# Nanobody substitutions on the helical face of a tetratricopeptide repeat protein

A tyrosine sat at the heart of this site, where two nanobody loops met among leucines and acidic side chains. The target was a tetratricopeptide repeat protein from Cytophagales, possibly a single domain of it. All structures and outcomes were computed rather than measured, with each effect judged by comparing predicted interfaces.

Target sequence: MNTERIKLLEKFIAEDPDDAFSRYALALELSNDDPNKAVTILLALIKDNPQYVPTYYQVGLLLLDQNRLEEAKIILEQGIKTARLQNEHKAATELKQLFEELD

Starting nanobody: QVQLAESGGGLVQPGGSLRLSCSASGGSLVFQTMGWYRQAPGKQRELVASIYWFPGSITNYADSVKGRFTISRDNVEKRVYLEMNNLKPEDTAVYYCNARRVSTQYWGQGTQVTVSS

Co-folded model of the target and the binder:
Amino acid sequence: MNTERIKLLEKFIAEDPDDAFSRYALALELSNDDPNKAVTILLALIKDNPQYVPTYYQVGLLLLDQNRLEEAKIILEQGIKTARLQNEHKAATELKQLFEELD
Amino acid sequence: QVQLAESGGGLVQPGGSLRLSCSASGGSLVFQTMGWYRQAPGKQRELVASIYWFPGSITNYADSVKGRFTISRDNVEKRVYLEMNNLKPEDTAVYYCNARRVSTQYWGQGTQVTVSS
């Protein structure tokens, strides 16, 4: 966990709460050491910016790692739909690959 | 089980270049990150470079290799590459491929890189 990078990202978010990338990057920095907080950040990001496709992959992966399979399935289905509507076909493929691991 | 296989190591003169490749096979090939670590004799294993799998543009480098090494990935083939330029004797180490799935890590067997006259 990189404490200085986390502080910088928190400053960026405070200055611009609509910055999806900074919120996303903060969740990634927390993923290993505080996965519950990472999930909370990513779920809030989906609510605030449902069009930011990378969020779905990372929260889906975190939920899978926590064996929260039904929640992951719902999130990934939403992510696939969103990616397809935006013509982000490579992203949709990668989301589908993760979804298929959930059976 | 996930298996990582490194290739591309060897002996090179100072100032030379090498390209390491790591392929992933078996098991589930969905990762959060892939990357390269190295371990010189008598030293601890250290991060060299890592890349986030989605969106794939987020990279991290050790300060000692910035501007000389470049990590890249091929999502279709599940490969990661390390382009190493302007190699120095201090880069001599065993280089290990790493893949991370949040709390689970996978390691390759390592490939030797030796930079010597």

Numbering runs sequentially along each chain, not by an antibody scheme. At the start, binder V30, F31 and F54 surrounded that tyrosine, target Y57, while CDR3 reached target D65 and E101. Every substitution was made in the binder, and each mutant was compared with the baseline, the best design so far.

## 1. V30I/Y52Q/F54I/T104L

With V30I/Y52Q/F54I/T104L, predicted affinity decreased sharply. No reliable pose emerged. In the baseline, CDR1 V30 lay against target Y57, L98 and E101, and CDR2 Y52 against target L28. Binder F54 nestled among target V53, P54, Y57, A91 and E94, while T104 had no steady partner. Losing the aromatic rings may have cost packing, but no substitution was isolated.

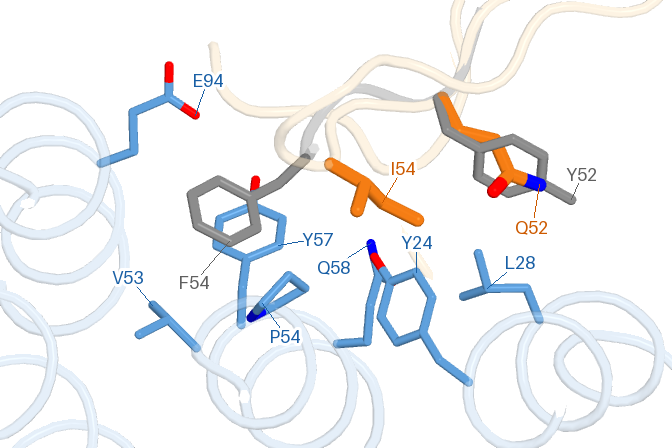
F54I and Y52Q overlaid on the baseline pose near target L28, P54 and Y57, with old side chains gray, new ones orange and target residues blue. The close-ups each come from a single predicted structure, whose polar contacts are dashed; a bond that most other predictions lack is treated as absent in the text.

## 2. V30P/T104K

V30P/T104K decreased predicted affinity and left the pose uncertain. Proline restricts the backbone and removes its amide hydrogen, which may have disturbed CDR1 where valine had met target Y57 and L98. The new CDR3 lysine could also have contributed.

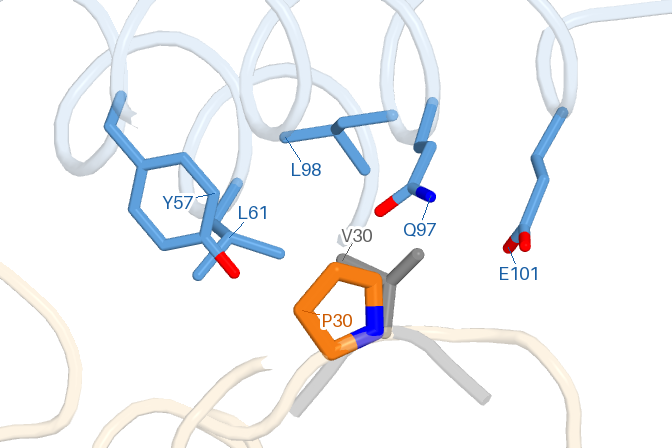
V30P beside target Y57, L98 and E101.

## 3. S28N/R100K/V102I/S103G

S28N/R100K/V102I/S103G brought a large decrease in predicted affinity. The complex could not be placed with confidence. Binder S28 had hydrogen-bonded to target E101, and R100 had only grazed target N32. In CDR3, V102 had rested on target L61, L62 and D65, and S103 had hydrogen-bonded to D65. Glycine removed that hydroxyl and may have loosened the loop, one possible cause among several.

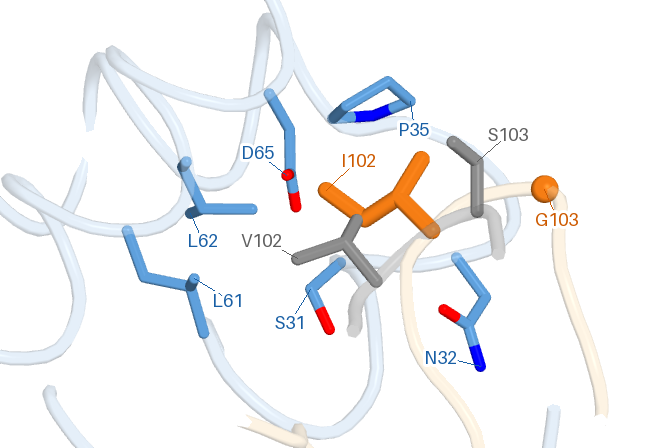
V102I and S103G near target L61, L62 and D65.

## 4. R101Y/S103N

For R101Y/S103N, predicted affinity fell steeply. Again there was no dependable pose. Tyrosine could not reproduce the salt bridge from binder R101 to target E101, and asparagine changed the group offered to target D65. This acidic edge probably suited a positive charge, though the substitutions were not separated.

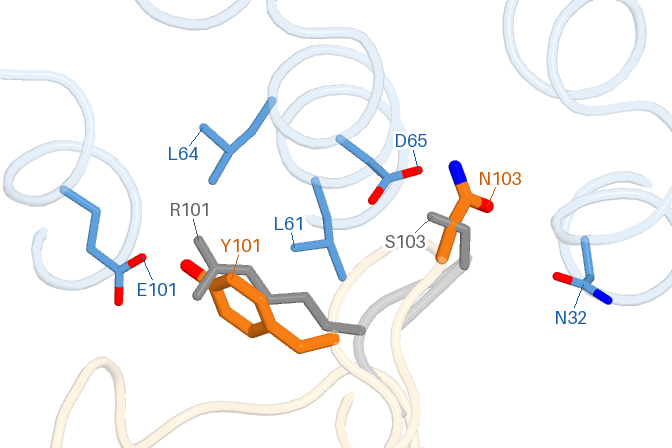
R101Y and S103N overlaid on the baseline pose near target D65 and E101.

## 5. V30Y/Q32S/Y52F/S57F

V30Y/Q32S/Y52F/S57F increased predicted affinity and became the baseline. Binder F52 spread across target F21, Y24, A25 and L28, a largely nonpolar patch where tyrosine had reached only L28. Binder Y30 kept target L98 and E101 but left Y57. Binder S32 hydrogen-bonded to target Q58 instead of S31, and the new F57 found no steady partner.

Elsewhere, binder R101 gained a salt bridge to target D65, while framework K78 lost its bond to target Q97. Broader nonpolar packing may have helped, but the gain belonged to the whole set.

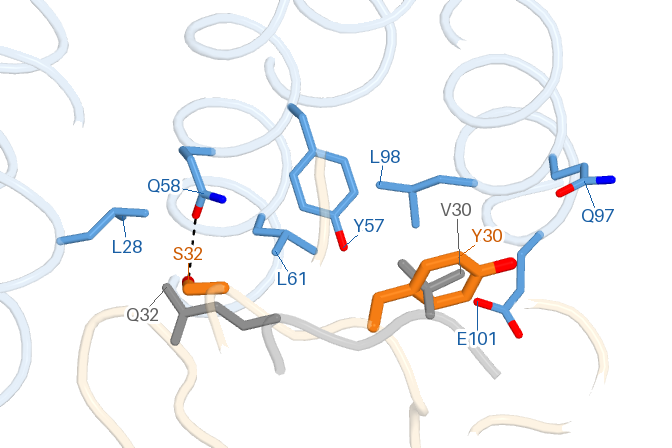
V30Y and Q32S among target Y57, Q58, L98 and E101.

## 6. S32Q/P55D

Predicted affinity increased with S32Q/P55D, and both substitutions were carried forward. The restored glutamine regained its hydrogen bond to target S31 and its packing on L61. In CDR2, proline had rested on target P54, whereas aspartate hydrogen-bonded to target Y24, whose hydroxyl is a natural donor for a carboxylate. Binder F54 lost its backbone bond to that tyrosine, and F52 withdrew from target F21 and Y24. Either substitution could have driven the gain.

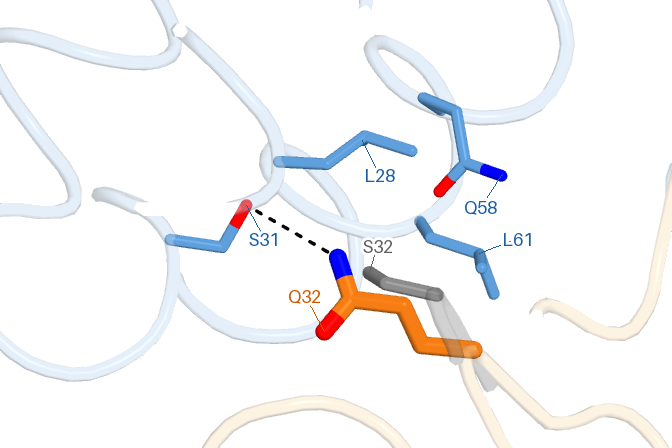
S32Q near target L28, S31, Q58 and L61.

## 7. S28N

S28N left predicted affinity essentially unchanged, so the baseline stood. Asparagine kept serine's hydrogen bond to target E101 and added some packing against it. Either small polar side chain apparently served at this CDR1 position.

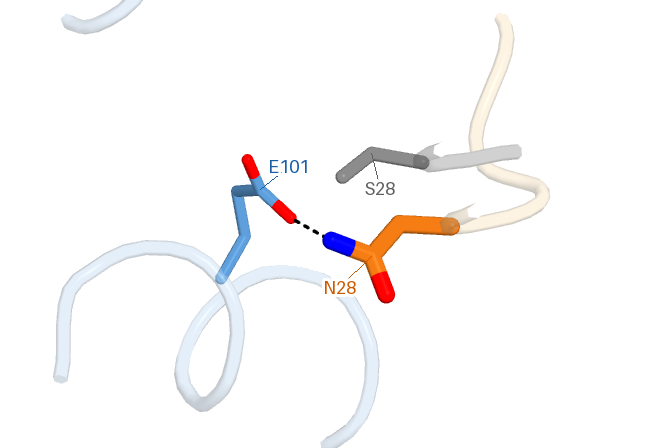
S28N beside target E101.

## 8. S103H

A decrease in predicted affinity followed S103H. Histidine hydrogen-bonded to target D65 just as serine had, so the contacts did not explain the loss. The bulkier ring may have fitted this CDR3 position less well.

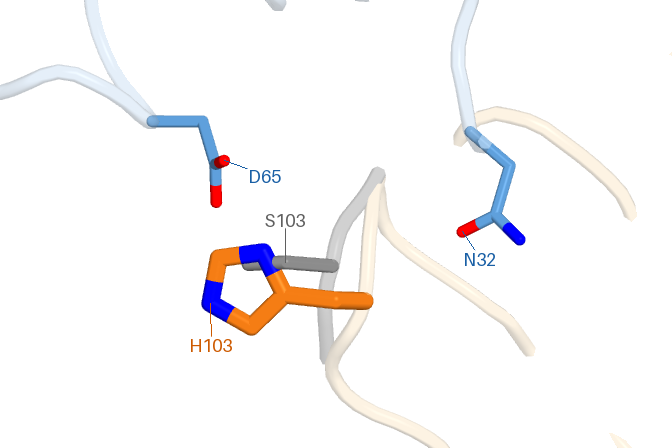
S103H near target N32 and D65.

## 9. Y30W/F31L/F54I/D55I

Y30W/F31L/F54I/D55I decreased predicted affinity greatly. No trustworthy pose remained. Binder Y30 had covered target L61, L64, L98 and E101, and the F31 backbone had bonded to target Y57. In CDR2, isoleucines replaced both the ring lying between target P54 and L95 and the carboxylate bonded to target Y24. F54I had also featured in mutant 1, which cast suspicion on it without isolating it.

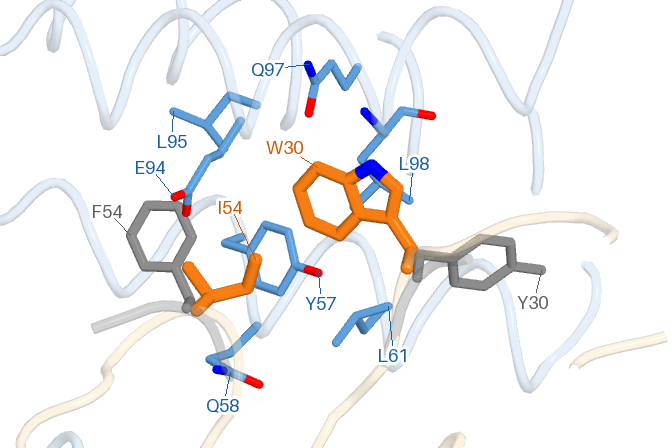
Y30W and F54I overlaid on the baseline pose near target Y57, L61, L95 and L98.

## 10. S28N/F52T

S28N/F52T produced an increase in predicted affinity and was adopted as the baseline. Both positions lost contact: binder N28 only brushed target E101, and T52 barely reached target L28. Binder F57, however, now settled on target P54. Since S28N alone had been neutral, F52T was the likelier cause, perhaps because a smaller residue let CDR2 reseat.

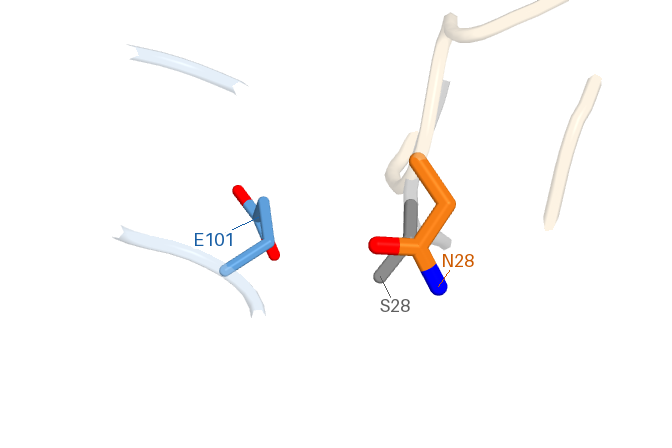
S28N and the neighbouring target E101.

## 11. D55E

Under D55E, predicted affinity dropped sharply. Aspartate had hydrogen-bonded to target Y24 and packed against Y24 and P54. Glutamate, longer by one methylene, lost these contacts and brought its negative charge close to target E88. The lost bond and the repulsion together probably explained the result, which new packing of binder R101 on target L61 did not offset.

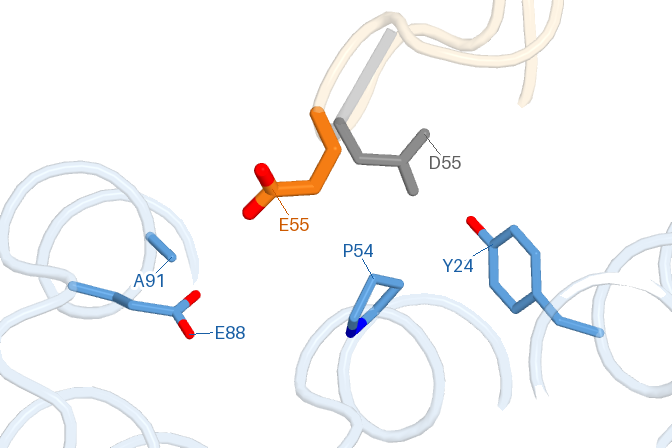
D55E among target Y24, P54 and E88.

## 12. N28R/Y30T/F31Y/F54R

N28R/Y30T/F31Y/F54R caused a large decrease in predicted affinity. The pose was unresolved. Binder Y30 had bonded to the backbone of target Q97 and packed on Q97, L98 and E101. Arginine at binder position 54 put a charge where phenylalanine had met a mostly nonpolar pocket, a plausible mismatch, though the CDR1 substitutions could not be ruled out.

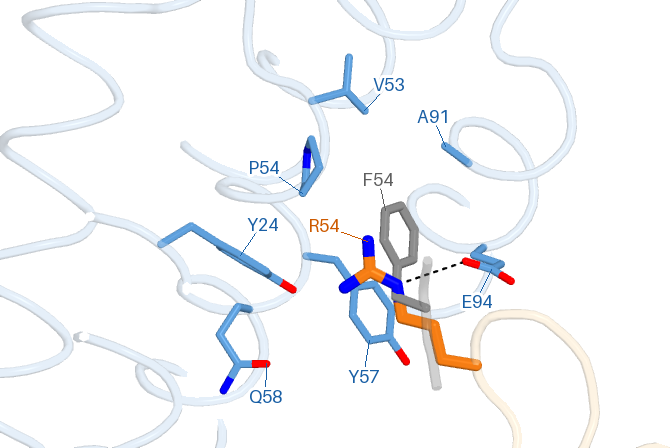
F54R near target V53, P54, Y57, A91 and E94.

## 13. Q32Y/W53L

Predicted affinity was far lower for Q32Y/W53L. No convincing pose was found. Binder Q32 had hydrogen-bonded to target S31 and touched L28, a fit that a bulky tyrosine might not match. Binder W53 had only skimmed target Y57, but it may have supported the shape of CDR2.

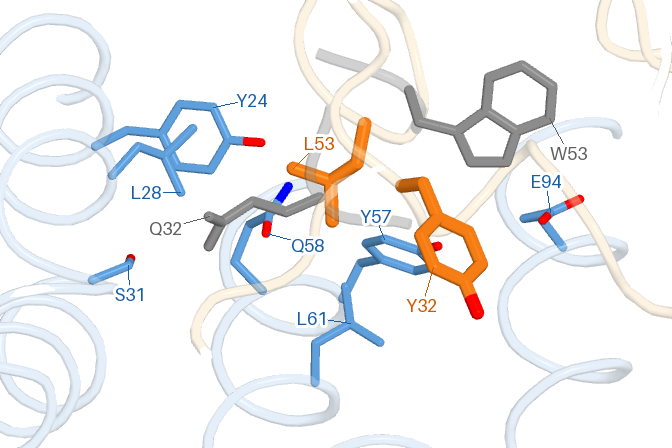
Q32Y and W53L overlaid on the baseline pose near target L28, S31 and Y57.

## 14. L29M/F57W

L29M/F57W lowered predicted affinity. Neither leucine nor methionine at binder position 29 made steady contact. At binder position 57, tryptophan kept target Y52 but traded target P54 for F21. Stacking on the proline may have been worth more, although an effect of methionine within CDR1 remained possible.

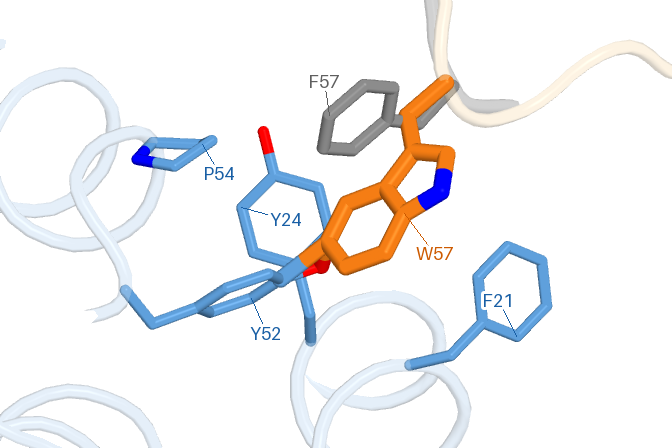
F57W near target F21, Y52 and P54.

## 15. Y30T

With Y30T, predicted affinity increased, and the mutant became the baseline. Threonine gave up the bond to the target Q97 backbone but kept packing on Q97 and L98, reached target Y57 and hydrogen-bonded to target E101. Its methyl and hydroxyl seemed well matched to a nonpolar patch with an acidic rim. Binder K78 also regained its bond to target Q97, and R101 its salt bridge to target E101. The loss in mutant 12 therefore probably came from the accompanying substitutions.

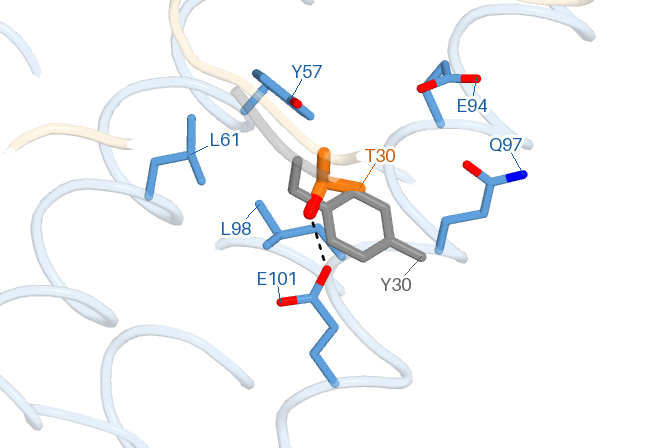
Y30T among target Y57, Q97, L98 and E101.

## 16. T30P/Q32N

T30P/Q32N sent predicted affinity steeply down. The pose became unreliable. Proline removed the hydroxyl that could bond to target E101, and asparagine may have been too short to reach target S31. As in mutant 2, proline at binder position 30 was not tested alone.

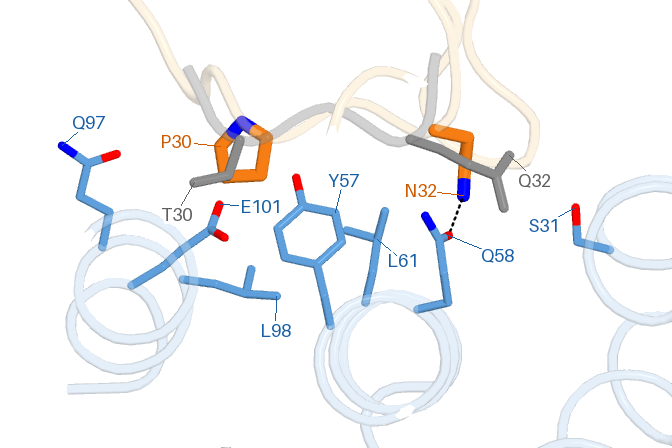
T30P and Q32N near target S31, Y57 and E101.

## 17. Q32H/F57L

The result of Q32H/F57L was a large decrease in predicted affinity. No pose could be assigned with confidence. Histidine replaced the flexible amide bonded to target S31, and leucine replaced the flat ring on target P54. Either change might have unsettled its loop.

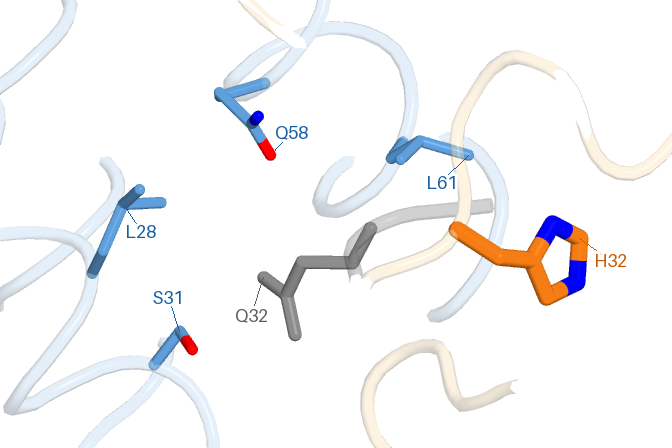
Q32H overlaid on the baseline pose near target S31, Q58 and L61.

## 18. N28S/T30V/F57A/R100K

Predicted affinity decreased with N28S/T30V/F57A/R100K. Valine preserved threonine's packing but could not hydrogen-bond to target E101, although binder S28 now did. Binder A57 lost target P54 and barely met F21, K100 made no steady contact, and D55 stopped packing on target Y24. The missing hydroxyl and ring were plausible causes, but their shares were unknown.

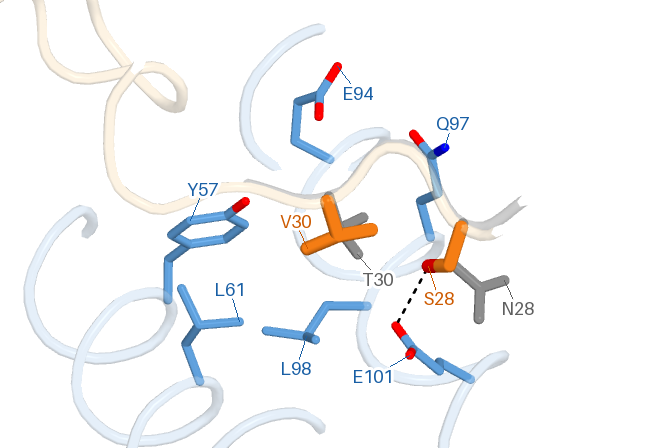
T30V and N28S near target Y57, L98 and E101.

## The best design and what this target wants

Mutant 15 was the best overall, with a confidently modelled interface and far higher predicted affinity than the start. It carried S28N/V30T/Y52T/P55D/S57F.

Final nanobody: QVQLAESGGGLVQPGGSLRLSCSASGGNLTFQTMGWYRQAPGKQRELVASITWFDGFITNYADSVKGRFTISRDNVEKRVYLEMNNLKPEDTAVYYCNARRVSTQYWGQGTQVTVSS

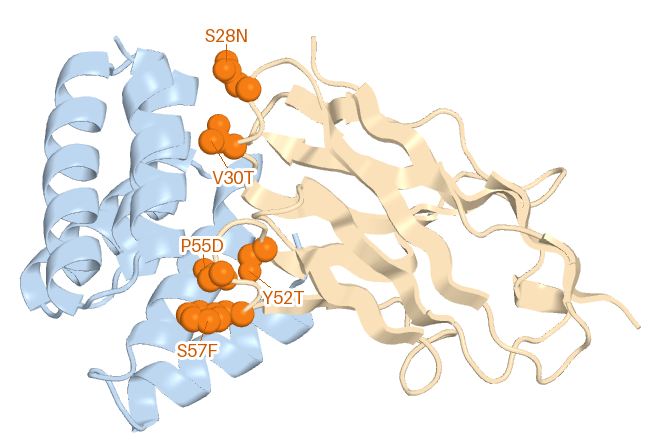
The final complex, with the target pale blue, the binder pale orange and side chains that differ from the start as orange spheres.

The predictions favored a nonpolar core bordered by polar side chains of the right length. Binder F54 filled the pocket around target P54, Y57, A91 and L95, with F57 on target P54 and I58 on target F21, Y24, A25 and L28. Single substitutions gave the clearest preferences: threonine over tyrosine at binder position 30, aspartate over glutamate at 55, and serine over histidine at 103. These residues hydrogen-bonded to target E101, Y24 and D65, respectively.

Combined substitutions suggested, less firmly, keeping glutamine at binder position 32 for target S31, a small residue at 52, phenylalanine at 54 and 57, and arginine at 101 for target E101. Binder position 28 accepted serine or asparagine. The predictions argued against extending a negative charge toward target E88 and, more tentatively, against proline at binder position 30, ring side chains at 32, or removing the aromatic ring at 54.